Q: What is the target?

A: It is a HicB-family antitoxin from a toxin-antitoxin system, or one domain of it. The site spans an acidic, partly hydrophobic helix and neighboring strands and loops.

Q: The target's sequence is: MRYVYPAVFTPEENGQFTVNFPDLESCYTCGDDLVDALYMAEDVLAMTLVSYENNSTPIPTPSKKLSLEDGEFQNFIVCDTDSYRKQNIFIH

The starting binder, a nanobody, is: QVQLVESGGGVVQPGRSLRLSCAASGFTISFNTMGWYRQAPGKQRELVARIYRITGIINYADSVKGRFTISRDNSKNTMYLQMNSLKPEDTAVYYCAARPLQVERKGSYYWGQGTQVTVSS

A model of the two together, with the target as the first chain:
Amino acid sequence: MRYVYPAVFTPEENGQFTVNFPDLESCYTCGDDLVDALYMAEDVLAMTLVSYENNSTPIPTPSKKLSLEDGEFQNFIVCDTDSYRKQNIFIH
Amino acid sequence: QVQLVESGGGVVQPGRSLRLSCAASGFTISFNTMGWYRQAPGKQRELVARIYRITGIINYADSVKGRFTISRDNSKNTMYLQMNSLKPEDTAVYYCAARPLQVERKGSYYWGQGTQVTVSS
């Protein structure tokens, strides 16, 4: 299935970013720079939603606008759990 | 217990090649974003090459593009760095790194102990 969720990006010292998905329990990552953080965000979102699908966990409705603190910004992250599963068909 | 073990470092003359290996245990490398980093004396650790799990996109540092190749052999759970046309500025300790699957704590890197590469006349 295809999903879109907003993520909070928090710039850190040395140019790193912390990424958090407030709508999803324990869904977070980081990146060495913005491009890295965007790729990692897609990865952690896909993993989290595949886990929700596998466990029949209710899928939260995505927020449209997140509360942000100074220096933070929001970006929407898209993933496709079917594509993720095809890449990992031999997990068993 | 997650472990990364680098091997294949050494002392070589400029223009020669080395192949580094990173054997992983406690996790599957194909399910992780993997990378090679290096640290020269008195410098900060820098990215050499990274392969993203989802997209398979490979990023190289500009200083190594066209000379270094990252690869992996999933059957051996091992990542490689082929280093061709080595230069003195490639002298560093080389580390492999993994980002664990999200089921662990926040995106901390796992690091190997490193392998020394020295390029000198």

How are its mutants judged?

A: Each is compared with the working design, the best so far. All structures and outcomes are computed predictions, not measurements. Numbering runs sequentially along each chain, without an antibody scheme.

Q: What does changing tyrosine 52 to serine in CDR2 do?

A: It is predicted to be harmless, but is not kept. Tyr52 hydrogen-bonds to target Asp36 and rests against Tyr39 and Met40, whereas serine has no lasting contact. New contacts elsewhere, including binder Tyr37 with target Asp32, may compensate.

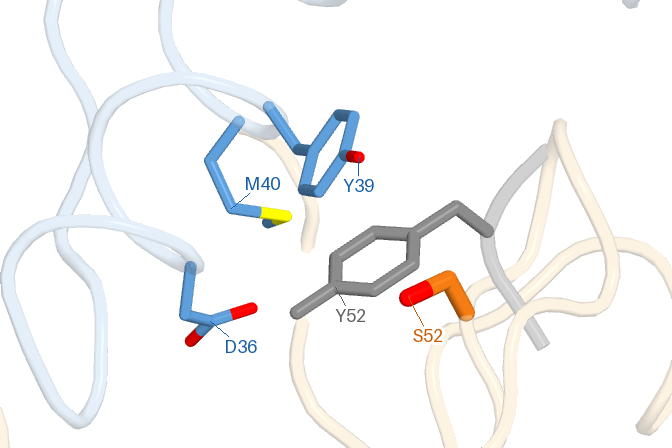
Tyrosine 52 (gray) to serine (orange), with target Asp36, Tyr39 and Met40 (blue). In every panel, a dashed line is a polar contact in that particular model; the text counts only contacts that most of the models share.

Q: And lysine 106 to leucine in CDR3?

A: It scores level with the working design, which stands. Leucine reaches target Glu12, Gln16 and Thr18, where lysine has no steady partner, yet the added contact brings no clear gain.

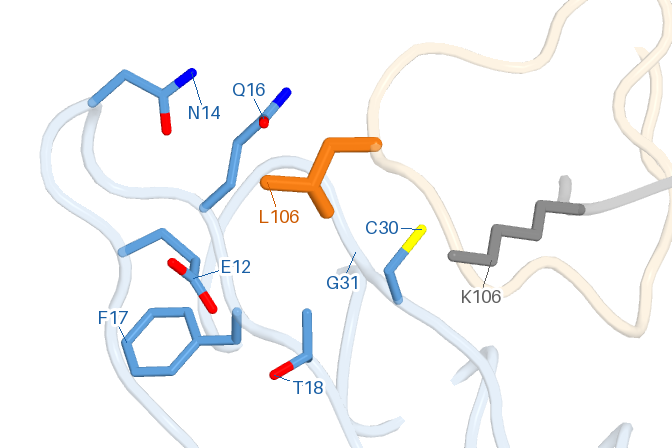
Lysine 106 to leucine near target Glu12, Gln16 and Thr18, with the old binder overlaid on the new pose.

Q: What about tyrosine 52 to isoleucine with glutamine 102 to threonine?

A: The pair is predicted to be harmful. Tyr52 normally meets the target helix, while CDR3's Gln102 touches target Met47 and hydrogen-bonds to the Ser26 backbone. The mutant cannot be placed reliably, and neither change can be blamed alone.

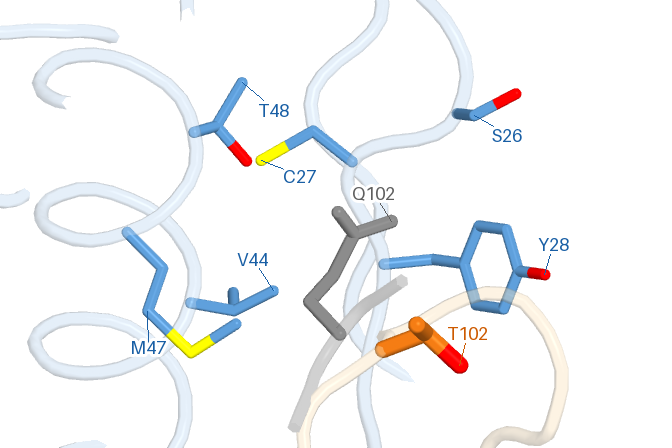
Glutamine 102 to threonine, overlaid on the earlier pose near target Ser26, Tyr28 and Met47.

Q: Phenylalanine 31 to tryptophan, in CDR1?

A: The modelled interface holds about steady, and phenylalanine stays. It lies against target Ile91, while the larger ring only grazes Asn88 and Ile89, suggesting that this contact matters little.

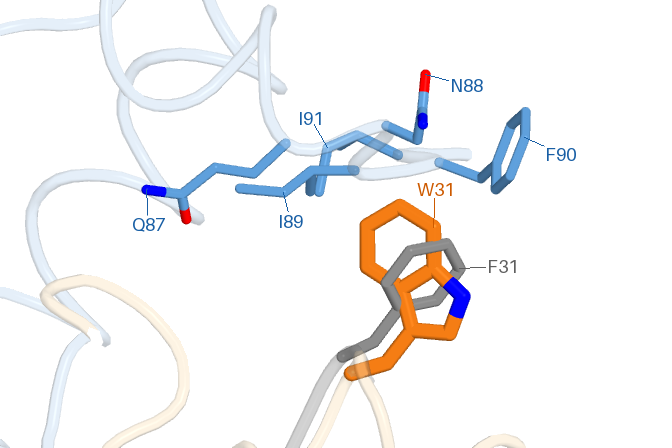
Phenylalanine 31 to tryptophan, with target Asn88, Ile89 and Ile91.

Q: How does lysine 106 to proline fare?

A: It is predicted to stabilize the complex greatly, and joins the working design. Unlike lysine, proline settles against target Glu12, Gln16, Thr18 and Cys30. Leucine reaches much the same patch without benefit, so the gain may come from the Cys30 contact or from proline's ring stiffening the loop.

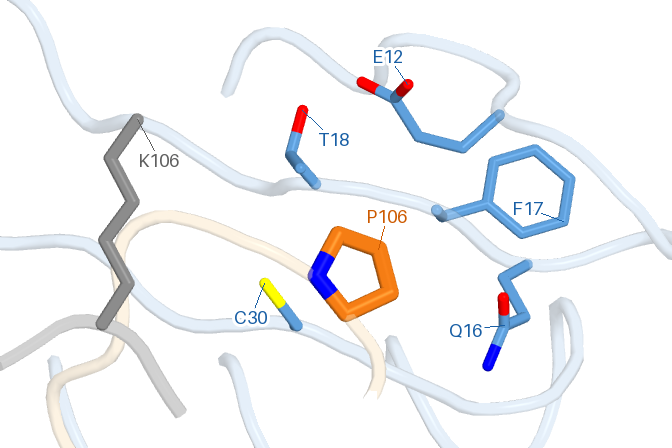
Lysine 106 to proline near target Glu12, Gln16, Thr18 and Cys30, with the old binder overlaid on the new pose.

Q: Glutamate 104 to phenylalanine, in the same loop?

A: This mutant scores below the working design. Both side chains lean on target Tyr28, so the contacts do not explain the drop.

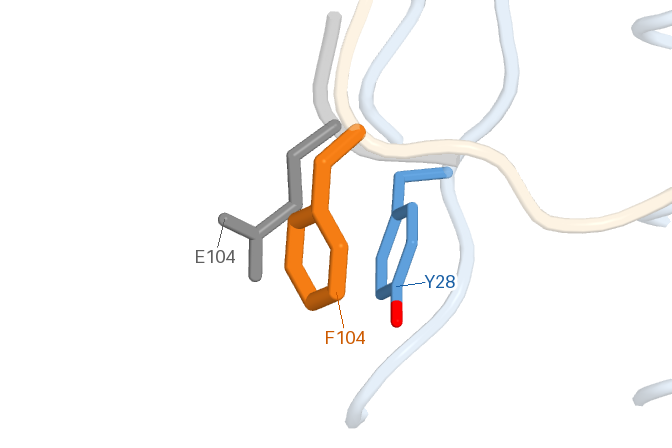
Glutamate 104 to phenylalanine, with target Tyr28.

Q: What of arginine 99 to aspartate with valine 103 to tryptophan?

A: These CDR3 changes are predicted to be very harmful, leaving no dependable placement. Arg99 forms a salt bridge with target Asp36 and touches Met40, and binder Val103 sits against target Cys30. Aspartate may be repelled by the acidic surface and tryptophan may be too bulky, but their effects cannot be separated.

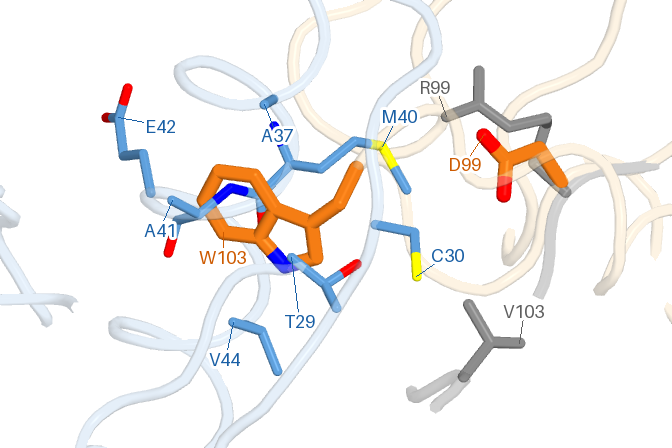
Arginine 99 to aspartate and valine 103 to tryptophan, overlaid on the earlier pose near target Thr29, Cys30 and Met40.

Q: Phenylalanine 31 to methionine?

A: The change is predicted to be harmless and is not carried forward. Methionine keeps the hydrophobic contact with target Ile91, so an aromatic ring seems unnecessary.

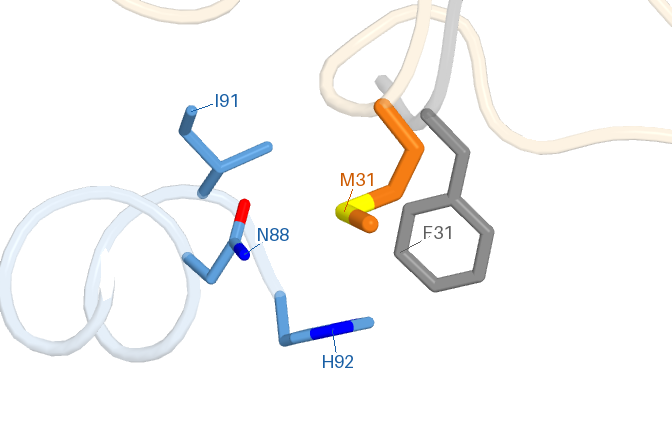
Phenylalanine 31 to methionine, with target Asn88, Ile91 and His92.

Q: And tyrosine 52 to histidine?

A: The modelled interface deteriorates. Histidine touches target Tyr39 and Asp43 but loses Met40 and the hydrogen bond to Asp36. Binder Pro106 also parts from target Glu12 and Thr18. Since serine is tolerated in the design without that proline, the cost may lie in this wider shift.

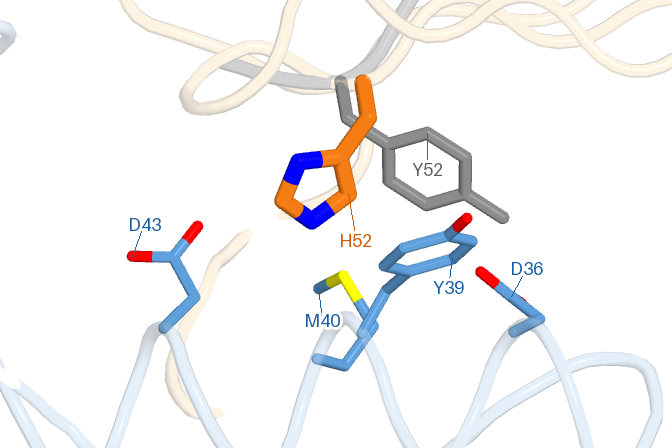
Tyrosine 52 to histidine, with target Asp36, Tyr39, Met40 and Asp43.

Q: Glycine 56 to aspartate, in CDR2?

A: It is predicted to be helpful and enters the working design. Neither residue holds a target contact, but binder Ile54 now reaches target Glu42. The effect may be indirect, with the loss of a flexible glycine settling the loop.

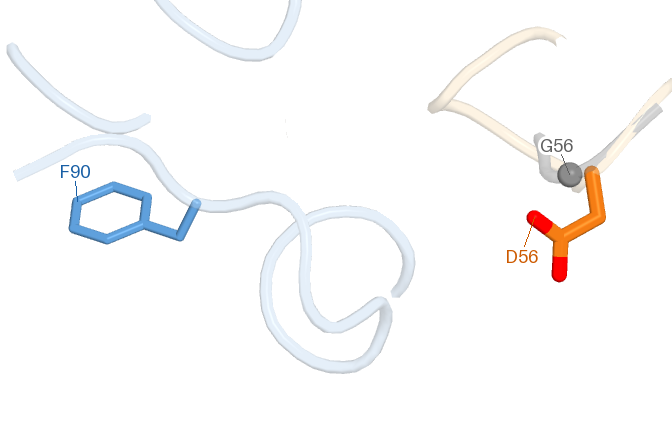
Glycine 56 to aspartate, with target Phe90.

Q: What happens with leucine 101 to valine plus glutamine 102 to asparagine?

A: Together they are predicted to destabilize the complex. In CDR3, valine keeps the backbone hydrogen bond to target Thr29 but loses Met47. Asparagine retains glutamine's contacts and adds a bond to the backbone of target Tyr28, while binder Thr55 loses its backbone bond to target Gln87. Which shortening costs more is unclear.

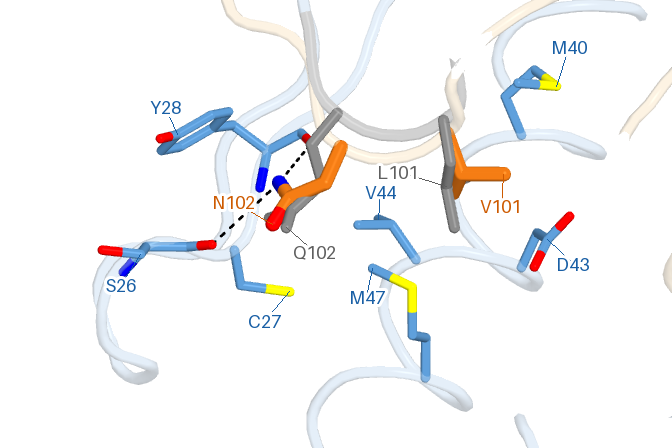
Leucine 101 to valine and glutamine 102 to asparagine, with target Ser26, Tyr28, Val44 and Met47.

Q: Leucine 101 to tyrosine?

A: That scores below the working design. Tyrosine keeps target Thr29, Val44 and Met47 but gives up Asp43, and binder Arg99 loses its salt bridge to target Asp32. The large ring may nudge its neighbors out of position.

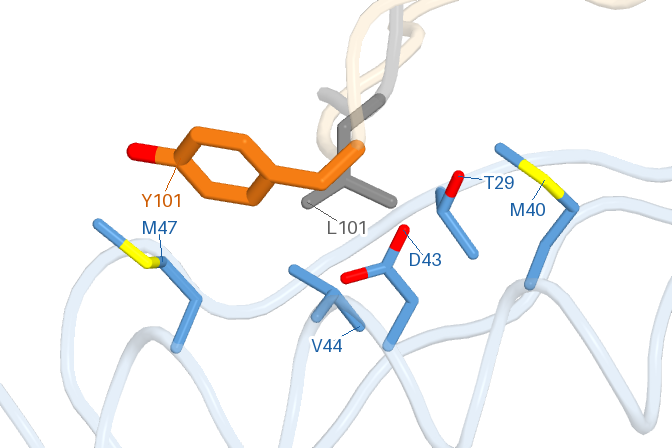
Leucine 101 to tyrosine, with target Thr29, Asp43, Val44 and Met47.

Q: Proline 100 to alanine, also in CDR3?

A: The change is predicted to be harmful. Either residue merely brushes target Met40, but binder Tyr52 and Gln102 lose their respective contacts with target Met40 and Val44. Proline may serve mainly to shape the loop.

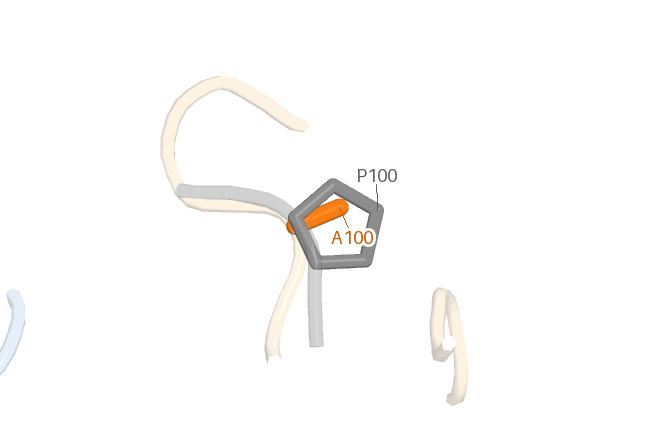
Proline 100 to alanine, with no target residue near enough to draw.

Q: How about isoleucine 54 to asparagine with arginine 99 to asparagine?

A: The mutant scores far below the working design, and its position on the target is uncertain. CDR2's Ile54 normally nestles among target Glu42, Asp43, Tyr84 and Ile89, while Arg99 pairs with target Asp32 and Asp36. Asparagine offers neither hydrophobic bulk nor positive charge, and either loss could be responsible.

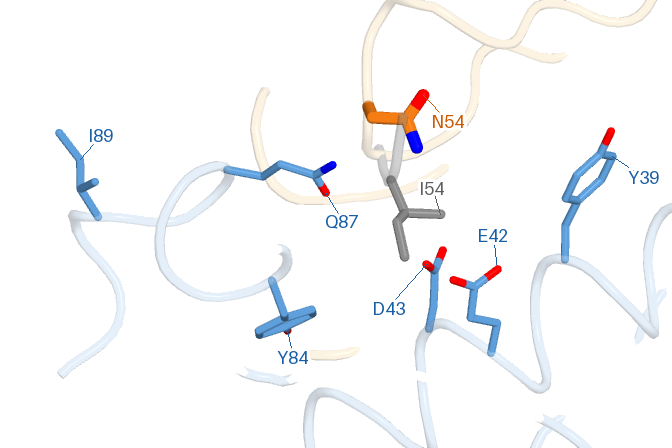
Isoleucine 54 to asparagine, with target Glu42, Asp43, Tyr84 and Ile89.

Q: And arginine 53 to alanine with leucine 101 to valine?

A: The modelled interface improves, and both changes are kept. Alanine gives up arginine's salt bridge to target Asp43 and its contacts with Tyr84, Ile89 and Ile91. Instead, the backbones of binder Ala53 and Ile54 hydrogen-bond to Asp43, and Ile54 reaches target Met47. Valine here preserves all of leucine's contacts. Smaller side chains may let CDR2 sit closer to the helix, though neither change is tested alone.

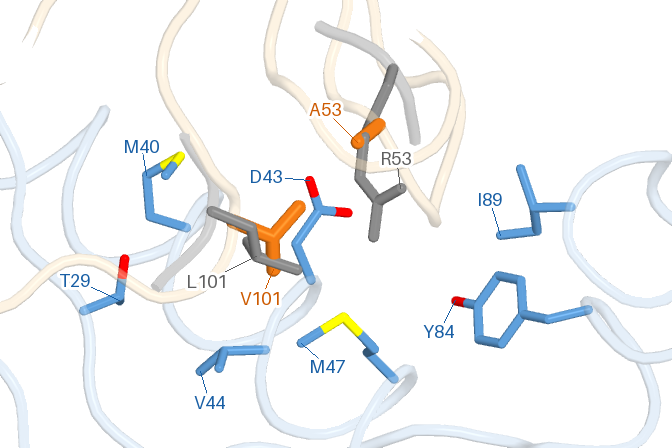
Arginine 53 to alanine and leucine 101 to valine, with target Thr29, Asp43, Met47 and Tyr84.

Q: Asparagine 59 to isoleucine, in CDR2?

A: It scores about the same and is not adopted. Isoleucine rests against target Tyr39, which asparagine only skims, with no evident benefit.

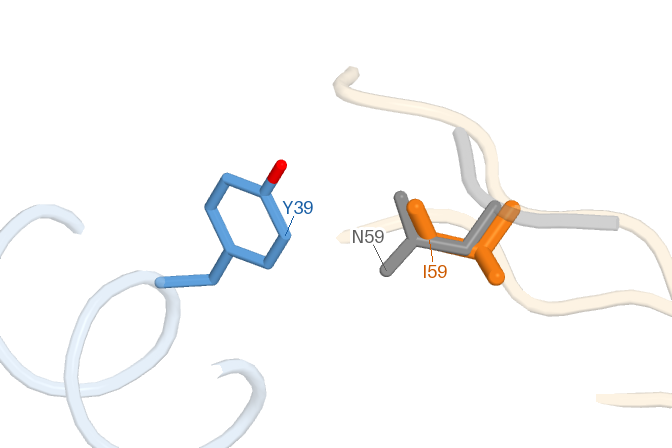
Asparagine 59 to isoleucine, with target Tyr39.

Q: Which design is best overall?

A: It combines lysine 106 to proline, glycine 56 to aspartate, arginine 53 to alanine and leucine 101 to valine. It scores far above the start, with a confidently predicted interface.

Its sequence is: QVQLVESGGGVVQPGRSLRLSCAASGFTISFNTMGWYRQAPGKQRELVARIYAITDIINYADSVKGRFTISRDNSKNTMYLQMNSLKPEDTAVYYCAARPVQVERPGSYYWGQGTQVTVSS

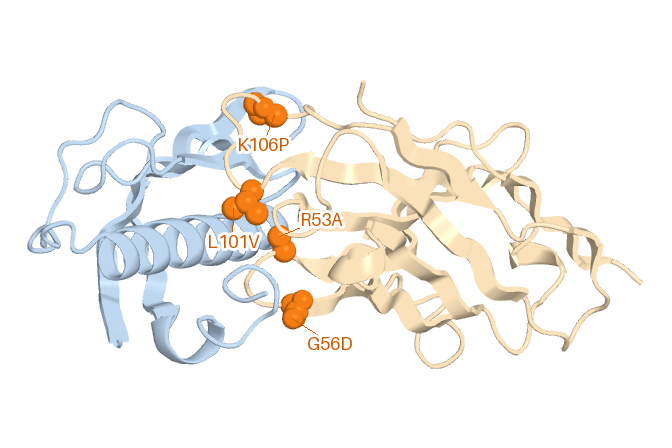
The final complex, with the target pale blue, the binder pale orange and the changed side chains as orange spheres.

Q: What does this target want from a binder?

A: The predictions favor positive charge facing target Asp32 and Asp36, supplied by binder Arg50 and Arg99, with Tyr52 also hydrogen-bonding to Asp36. At target Asp43, they favor hydrogen bonds from the CDR2 backbone, with a small residue at binder position 53. Moderate hydrophobic side chains, binder Ile54 and Val101, cover the helix around target Met47. In CDR3, Gln102 bonds to the target backbone and Pro106 lies on the strands, while Pro100 and CDR2's Asp56 seem to support loop shape.

The predictions disfavor histidine at binder position 52, alanine at 100, tyrosine at 101 and phenylalanine at 104, along with the paired changes that remove Gln102 or, especially, Arg99. Positions 31 and 59 appear more forgiving.